Client: What is the starting design, and how does it sit on its target?

Consultant: It is an 83-residue minibinder against a carboxymuconolactone decarboxylase-like domain-containing protein from Actinomycetota. Every structure and binding effect here is computed, with none measured in a laboratory.

Target: MALTEYDSELDIDPMFATTHREVWRRLGECGTWWTGTERVAAMSEARAAFECQLCSERSDALSPSMIEGTHDSVSELPRQAVELVHKLTTDPGRLTQEWANATIDALGEERYVELAIIVCTQYVIESFAKCLGLALLELPTPGEGAPSQVRPTDVGDVGAWVSQTLDKALANVSRAGSLVPDTEVLWRDIVQCHYSRGPEFAELVWNRALSRPQTELVASTVSALNECFY

Starting binder: GFFPDYMFARVFGSGDPEEQRRFEALRRLARRRAERFDEEFFDRLLDEYDLSPAEFASMFAFAPPRIEPRVRRVFARRRRRRR

Folding the sequences together gives this model.
């Protein structure tokens, strides 16, 4: 079933439904390192994470890593993939080098990057719906096919936890998901959709009668409310 | 780059150390603001920039669960004032 527009009393620009529908469908397609079935399973795990007991206990803890346990999983994904999805969904602000190393060692950097992009992209779409009181989309139908397992040729160690493009013309933040370009485009499409007014918003904030600290607080508050944290 | 790009980059452990430190400082400040969400301030912000509810919501796509009801209340109050 394709989403054509959000059914709401709110005046929602149809571009959100159009973009969300297309990106959502593509999140369920066969990826570079995960099948469509595995990608949709990851999406179901991201939803389940909000009701996961281990995630809840960790969210309340000063030292989440000291709380051991098993996630309330709803899929057949490997345990370390479930860990990745649940952690990114519920507590992305407290990722550590140690956690990342263990997770990447278990999954491989390519599979780590692909899932991380999926979780982040899904979160944007679902947070939008939750903020507006809209129903969440039904999970996509899994796409057919086997992953290509094609690694980009111009990637390497540039100081991140995972390999990234060696293109020195790009800023470090722009290289984040470059190890899996076919899936990273989905993140870029969502950012473009949601922040199409980014340059305009920045210009308006700087040119208004707000003080410099007020302007920075507004921009950081909007961005922080876009983060996944408690 | 946009702030969402910095958030996304953290998931991969990427970023210039100085930019990352600045981002963490802003995140701490923003987290404290999210805990004490100022509905009147955001209501004035919506008036100032003439943002529709959907435009405002797109900027809060990552809103944590406990802040989301307060965002809804701001929208509800604005709809009542327009009636």
């Amino acid at each position: 079933m394709a989403l054509t527009e959000y059914d709401s009393e709110l005046d929602i620009d149809p571009m959100f439904a159009t973009t969300h529908r297309e990106v959502w469908r593509r999140l369920g397609e066969c990826g570079t390192w995960w099948t469509g079935t595995e990608r949709v399973a990851a999406m179901s795990e991201a939803r389940a994470a909000f009701e996961c007991q281990l995630c809840s206990e960790r969210s309340d803890a000063l030292s989440p890593s000291m709380i051991e346990g098993t996630h309330d999983s709803v899929s057949e994904l490997p345990r370390q993939a479930v860990e990745l999805v649940h952690k990114l969904t519920t507590d992305p602000g407290r990722l550590t080098q140690e956690w990342a190393n263990a997770t990447i060692d278990a999954l491989g950097e390519e599979r780590y990057v692909e899932l991380a992009i999926i979780v982040c992209t899904q979160y944007v779409i679902e947070s939008f719906a939750k903020c507006l009181g809209l129903a969440l989309l039904e999970l996509p139908t899994p796409g057919e096919g086997a992953p290509s397992q094609v690694r980009p040729t111009d990637v390497g160690d540039v100081g991140a936890w995972v390999s990234q493009t060696l293109d020195k013309a790009l800023a470090n933040v722009s290289r984040a998901g470059s190890l899996v370009p076919d899936t990273e485009v989905l993140w870029r499409d969502i950012v473009q959709c949601h922040y199409s007014r980014g340059p305009e918003f920045a210009e308006l904030v700087w040119n208004r009668a707000l003080s410099r600290p007020q302007t920075e607080l507004v921009a950081s508050t909007v961005s922080a409310l876009n983060e996944c944290f408690y | 780059g946009f702030f969402p790009d910095y958030m996304f980059a953290r998931v991969f452990g990427s970023g210039d150390p100085e930019e990352q430190r600045r981002f963490e400082a802003l995140r701490r400040l923003a987290r404290r603001r999210a805990e004490r969400f100022d509905e009147e301030f955001f209501d004035r912000l919506l008036d100032e920039y003439d943002l529709s509810p959907a435009e405002f919501a797109s900027m809060f796509a990552f809103a944590p669960p406990r802040i989301e009801p307060r965002v809804r209340r701001v929208f509800a109050r604005r709809r009542r004032r327009r009636r």

The binder's first helix sets Phe8, Val11 and Phe12 against a largely hydrophobic target patch that includes Leu88, Val113, Ile117 and Trp187. Its second helix lies along the target's Leu217 to Leu225, while its fourth helix and the following loop meet the target's Phe16, Tyr123 and His194.

Client: Is binding gained or reduced by changing the binder's tyrosine 49 to glutamine and phenylalanine 62 to histidine?

Consultant: Neither; predicted binding is about unchanged, so the starting design stays. Loop residue 49 trades the target's Arg208 for Leu210. His62, also in a loop, gives up the target's Tyr123 and Trp187 but packs on Val124 and hydrogen-bonds to Tyr195, perhaps offsetting the loss.

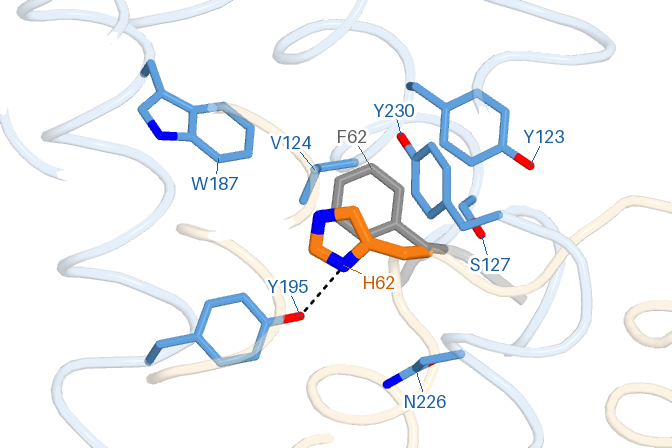
Phenylalanine 62 to histidine near the target's Tyr123, Trp187 and Tyr195, with the old side chain gray, the new one orange and target residues blue. Throughout, dashed lines are the polar contacts of just the one model drawn; the text follows the consensus of the predictions, so the two can differ.

Client: Would you expect glycine 13 to phenylalanine, with tyrosine 49 to isoleucine, to destabilise the complex?

Consultant: Yes, it is predicted to be greatly destabilised, and the mutant is dropped. No reliable pose emerges, so its contacts are unknown. Gly13 sits in a loop grazing the target's Gly159 to Trp161, where a bulky ring may not fit, but either edit could be responsible.

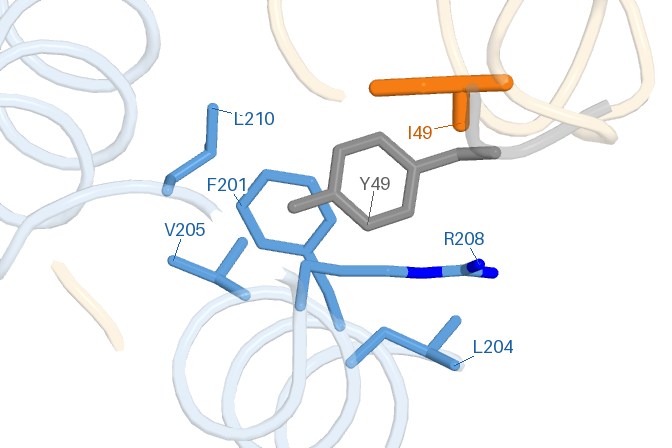
Tyrosine 49 to isoleucine, laid onto the earlier pose, near the target's Phe201, Val205 and Arg208.

Client: Would arginine 33 to asparagine help or hurt the interaction?

Consultant: It is predicted to help, making this the best design so far. In the second helix, Arg33 packs on the target's Leu217, whereas Asn33 packs against and hydrogen-bonds to Ser220. A short, neutral amide plausibly suits that small hydroxyl partner.

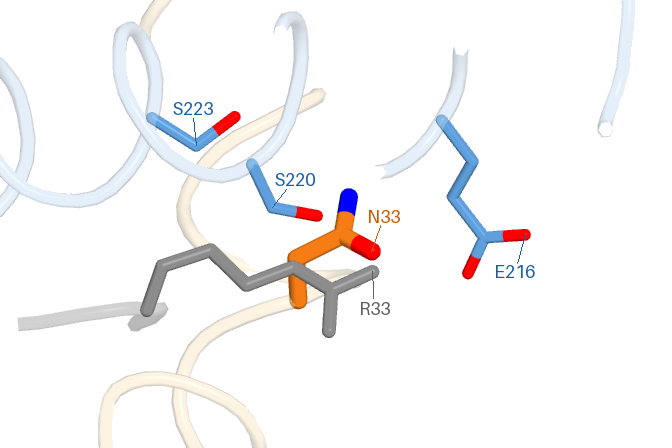
Arginine 33 to asparagine near the target's Glu216, Ser220 and Ser223, with the old binder laid onto the new pose.

Client: With Asn33 kept, what is the verdict on alanine 34 to leucine plus alanine 54 to valine?

Consultant: Neutral in the predictions, so neither is kept. Ala34 only brushes the target's Glu227, and Leu34 finds no lasting partner. Val54, in the fourth helix, adds the target's Phe128 to Ile12 and Phe16. However, the pose shifts and the binder's Glu19 loses hydrogen bonds to the target backbone, which may cancel any gain.

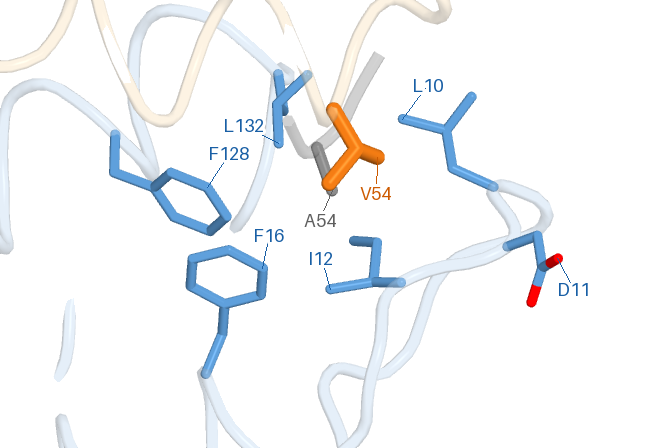
Alanine 54 to valine beside the target's Ile12, Phe16 and Phe128.

Client: Would phenylalanine 3 to asparagine and phenylalanine 41 to isoleucine strengthen the grip?

Consultant: No, the predicted grip weakens, and both are discarded. Near the binder's N-terminus, Phe3 packs on the target's Val222 and Leu225, while Asn3 hardly reaches the target. In the third helix, Ile41 keeps the target's Leu217 but loses Thr221. Lost packing at either site could explain it.

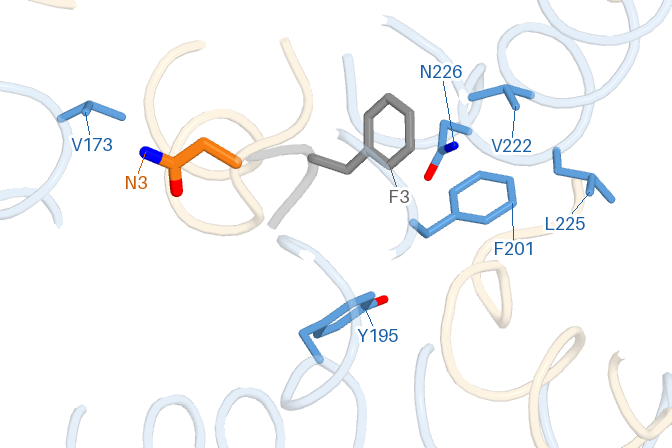
Phenylalanine 3 to asparagine, with the target's Val173, Val222 and Leu225.

Client: Would alanine 9 to leucine and phenylalanine 56 to methionine disrupt binding?

Consultant: No, they enhance predicted binding, giving the best design so far. In the first helix, Ala9 scarcely reaches the target's Val173, but the longer Leu9 packs on it, a natural hydrophobic pairing. Residue 56 has no stable target contact before or after, though an indirect contribution remains possible.

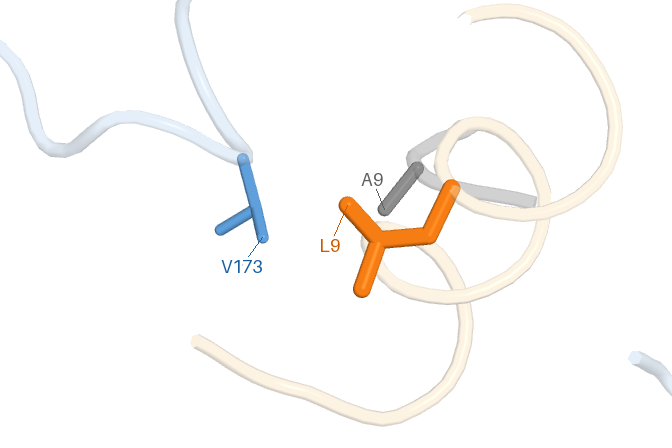
Alanine 9 to leucine beside the target's Val173.

Client: Building on that, is binding gained or reduced with leucine 9 to arginine and alanine 54 to tyrosine?

Consultant: Reduced, by prediction, so neither stays. Arg9 loses the target's Val173 and only skims Asn172. Tyr54 spreads from the target's Ile12 onto Asp13, Phe16, Phe128 and Leu132. That broader contact may fail to repay the loss at position 9, or may itself crowd the site.

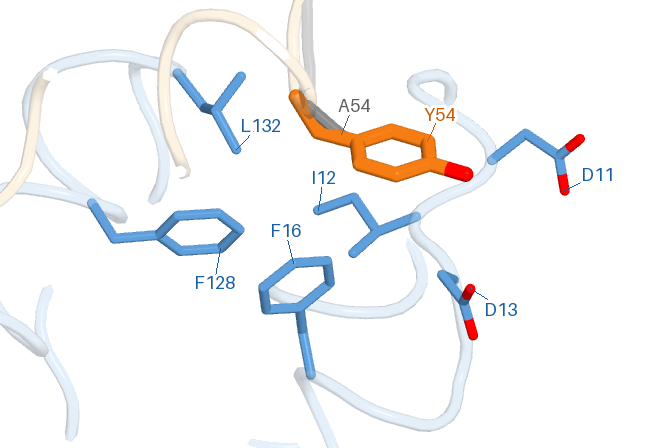
Alanine 54 to tyrosine among the target's Ile12, Phe16, Phe128 and Leu132.

Client: Would you expect phenylalanine 8 to leucine to destabilise the complex?

Consultant: No, predicted stability stays about the same, and Phe8 remains. Leu8 holds the target's Ala176 and Trp187 but loses Ile117, Cys120 and Gly177. The binder's Val11 gains the target's Leu95, which may compensate.

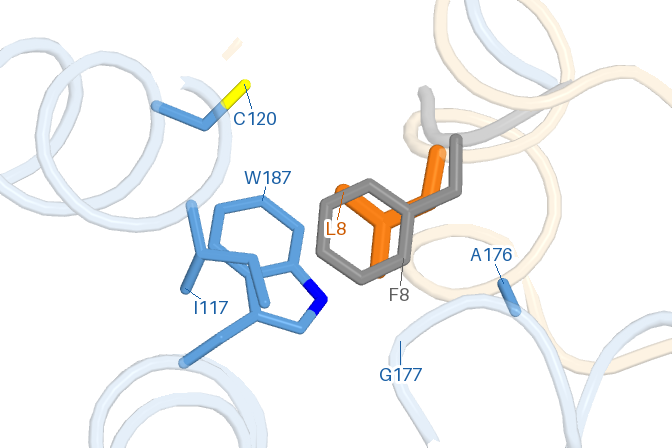
Phenylalanine 8 to leucine among the target's Ile117, Cys120, Ala176 and Trp187.

Client: Would glutamate 19 to methionine and arginine 72 to lysine help or hurt?

Consultant: They are expected to hurt, and are set aside. Glu19, in the second helix, packs on the target's Val173, while Met19 has no settled contact. In the fifth helix, Lys72 keeps the charge and the target's Cys131 but loses Lys130. Either loss may matter.

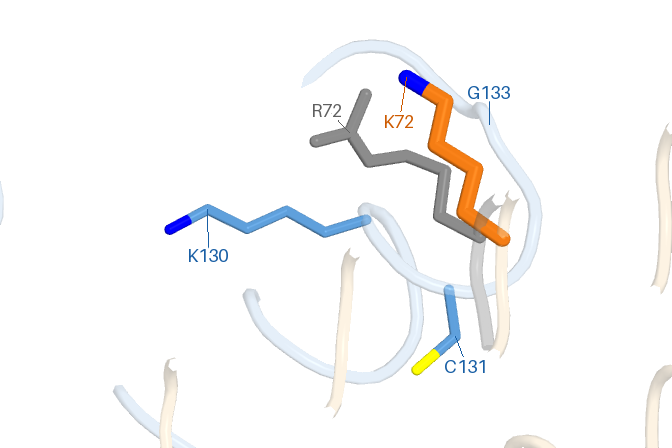
Arginine 72 to lysine near the target's Lys130, Cys131 and Gly133.

Client: And the verdict on phenylalanine 37 to arginine with phenylalanine 75 to histidine?

Consultant: Strongly detrimental in the predictions, with a shifted pose, so both phenylalanines stay. Loop residue Phe37 packs on the target's Thr221 and Ala224, while Arg37 holds nothing consistently. In the fifth helix, His75 loses the target's Cys131 and Leu132 and just grazes Leu10. Polar replacements probably suit these hydrophobic contacts poorly, though their shares cannot be separated.

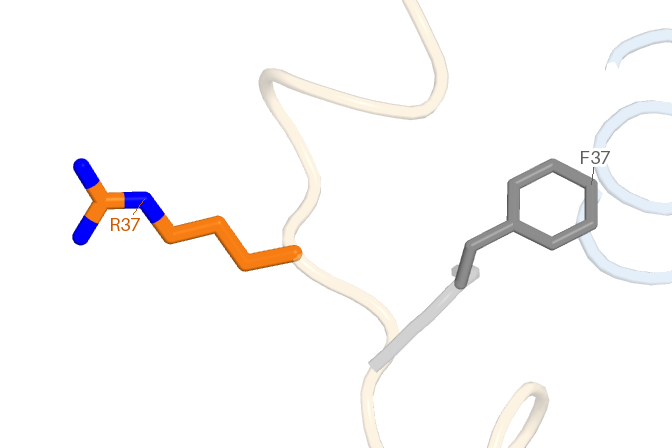
Phenylalanine 37 to arginine, with the old binder laid onto the new pose and no target residue close enough to draw.

Client: Would alanine 61 to glycine strengthen the grip?

Consultant: No, the modelled grip weakens, so alanine stays. In the fourth helix, Ala61 packs on the target's Val124, Ser127 and Phe128, and its backbone hydrogen-bonds to Ser127. Gly61 loses that bond and makes only glancing contact. The methyl group likely fills a small space and steadies the helix.

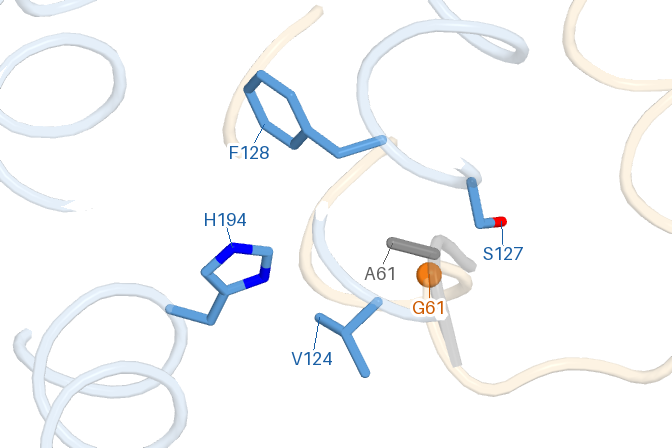
Alanine 61 to glycine against the target's Val124, Ser127 and Phe128.

Client: Would alanine 63 to isoleucine and proline 65 to aspartate disrupt binding?

Consultant: Yes, predicted binding suffers and the pose moves, so neither is kept. Ile63 trades a backbone hydrogen bond to the target's Tyr123 for packing on Trp206. Pro65 nestles against the target's Phe50, Thr90, Pro92 and Tyr123, all of which Asp65 loses. Together the edits may unsettle this loop's shape.

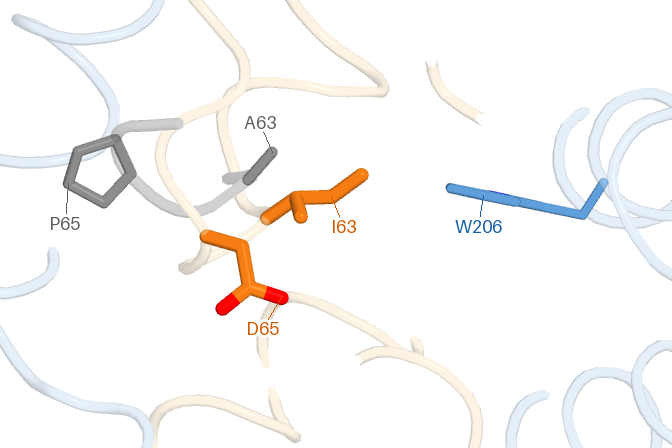
Proline 65 to aspartate and alanine 63 to isoleucine, with the target's Trp206 and the old binder laid onto the new pose.

Client: Is binding gained or reduced with arginine 31 to tyrosine and tyrosine 49 to leucine?

Consultant: Gained, according to the predictions, and this becomes the best design so far. Arg31, in the second helix, has no regular partner, whereas Tyr31 packs on and hydrogen-bonds to the target's Arg94 without bringing a like charge. Leu49 exchanges the target's Arg208 and Ala209 for hydrophobic contact with Phe201. Either or both could account for the gain.

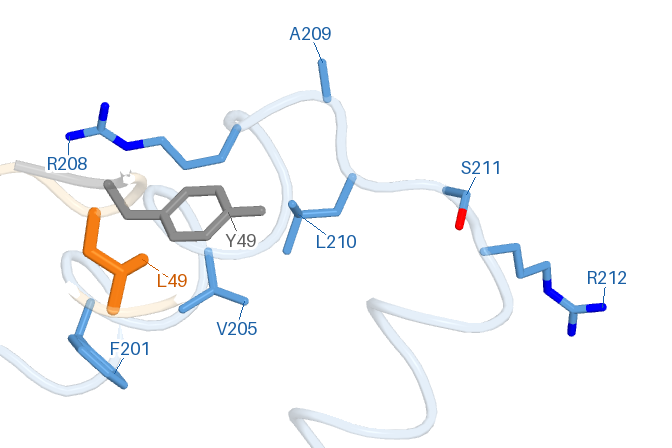
Tyrosine 49 to leucine near the target's Phe201, Arg208 and Ala209.

Client: From there, would you expect phenylalanine 3 to aspartate and serine 58 to alanine to destabilise the complex?

Consultant: No, it is predicted to be stabilised, and this is now the best design so far. The contacts do not clearly explain why. By now Phe3 only brushes the target, as does Asp3. Ala58 keeps serine's packing on the target's Phe16, Phe128 and His194, and its backbone hydrogen bond to His194. Alanine may better suit both the fourth helix and these aromatic neighbours.

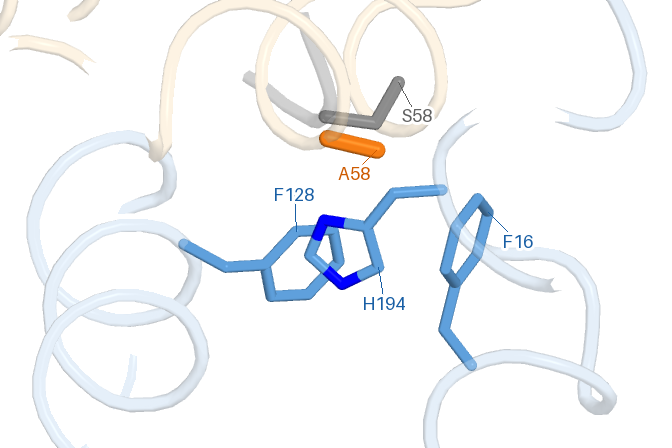
Serine 58 to alanine among the target's Phe16, Phe128 and His194.

Client: On this design, would phenylalanine 8 to leucine help or hurt?

Consultant: Here it is predicted to hurt, so Phe8 stays. Leucine again loses the target's Ile117 and Cys120, and the binder's Arg36 also loses a salt bridge to the target's Glu216. The smaller side chain seems to underfill the site, at a cost that depends on the surrounding design.

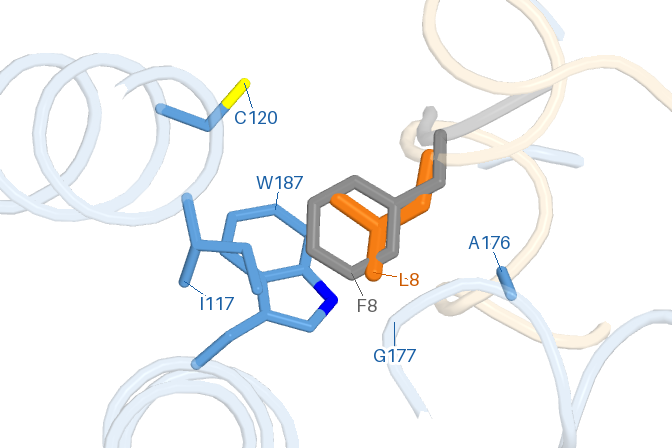
Phenylalanine 8 to leucine, with the target's Ile117, Cys120 and Trp187.

Client: What is the verdict on phenylalanine 37 to tyrosine with glutamate 68 to alanine?

Consultant: Severely detrimental, as modelled, and the mutant is dropped. The local contacts explain little: Tyr37 still packs on the target's Thr221 and Leu225, and Ala68, in the fifth helix, packs on the target's Lys130 and Cys131, which glutamate only skims. The pose shifts, however, and the binder's Tyr6 and Leu26 lose the target's Tyr230.

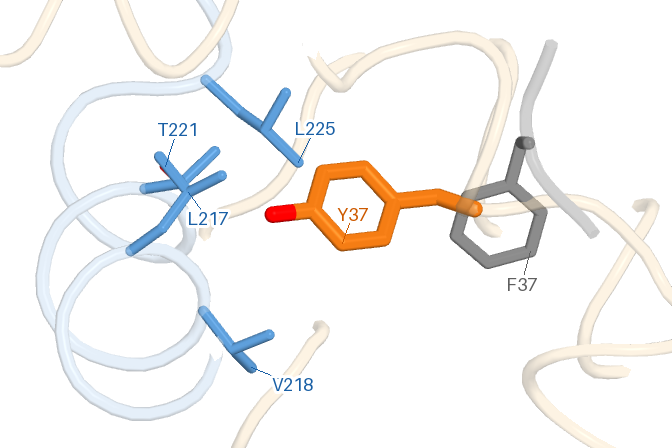
Phenylalanine 37 to tyrosine near the target's Thr221 and Leu225, with the old binder laid onto the new pose.

Client: Which design is best overall?

Consultant: The one carrying Asp3, Leu9, Tyr31, Asn33, Leu49, Met56 and Ala58. It is predicted to bind far better than the start, with a confidently modelled interface.

Final binder: GFDPDYMFLRVFGSGDPEEQRRFEALRRLAYRNAERFDEEFFDRLLDELDLSPAEMAAMFAFAPPRIEPRVRRVFARRRRRRR

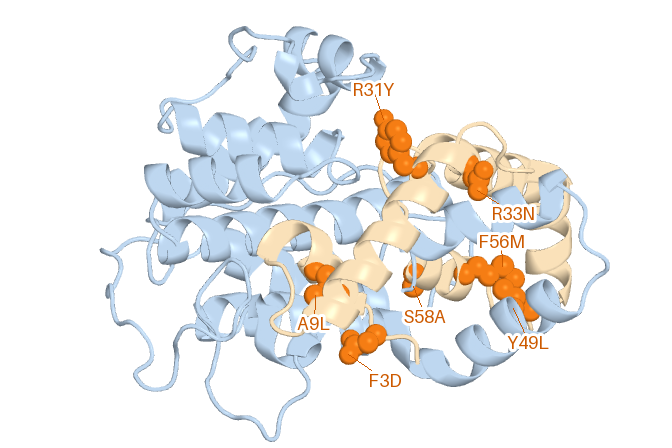
The whole final complex, with the target pale blue, the binder pale orange and side chains that differ from the start as orange spheres.

Client: So what does this target want from a binder?

Consultant: The predictions favor broad hydrophobic packing with a few well-placed polar groups. The binder's Phe8 and Phe12 cover the target patch around Ile117 and Ala176, Phe37 and Phe41 lie on Thr221, and Pro65 meets Tyr123. Alanines at binder positions 58 and 61 fit against the target's Phe128, and asparagine at 33 suits its Ser220. Leucines at 9 and 49 and a hydrogen-bonding tyrosine at 31 also look favorable, though, like Ala58, each arrives with another edit.

The clearest things to avoid are glycine at 61 and, depending on context, leucine at 8. Paired edits also argue for caution with bulk at 13, charge at 9 or 65, and polar groups at 37 or 75. Enlarging residue 54 adds contacts, but neither mutant that does so improves predicted binding.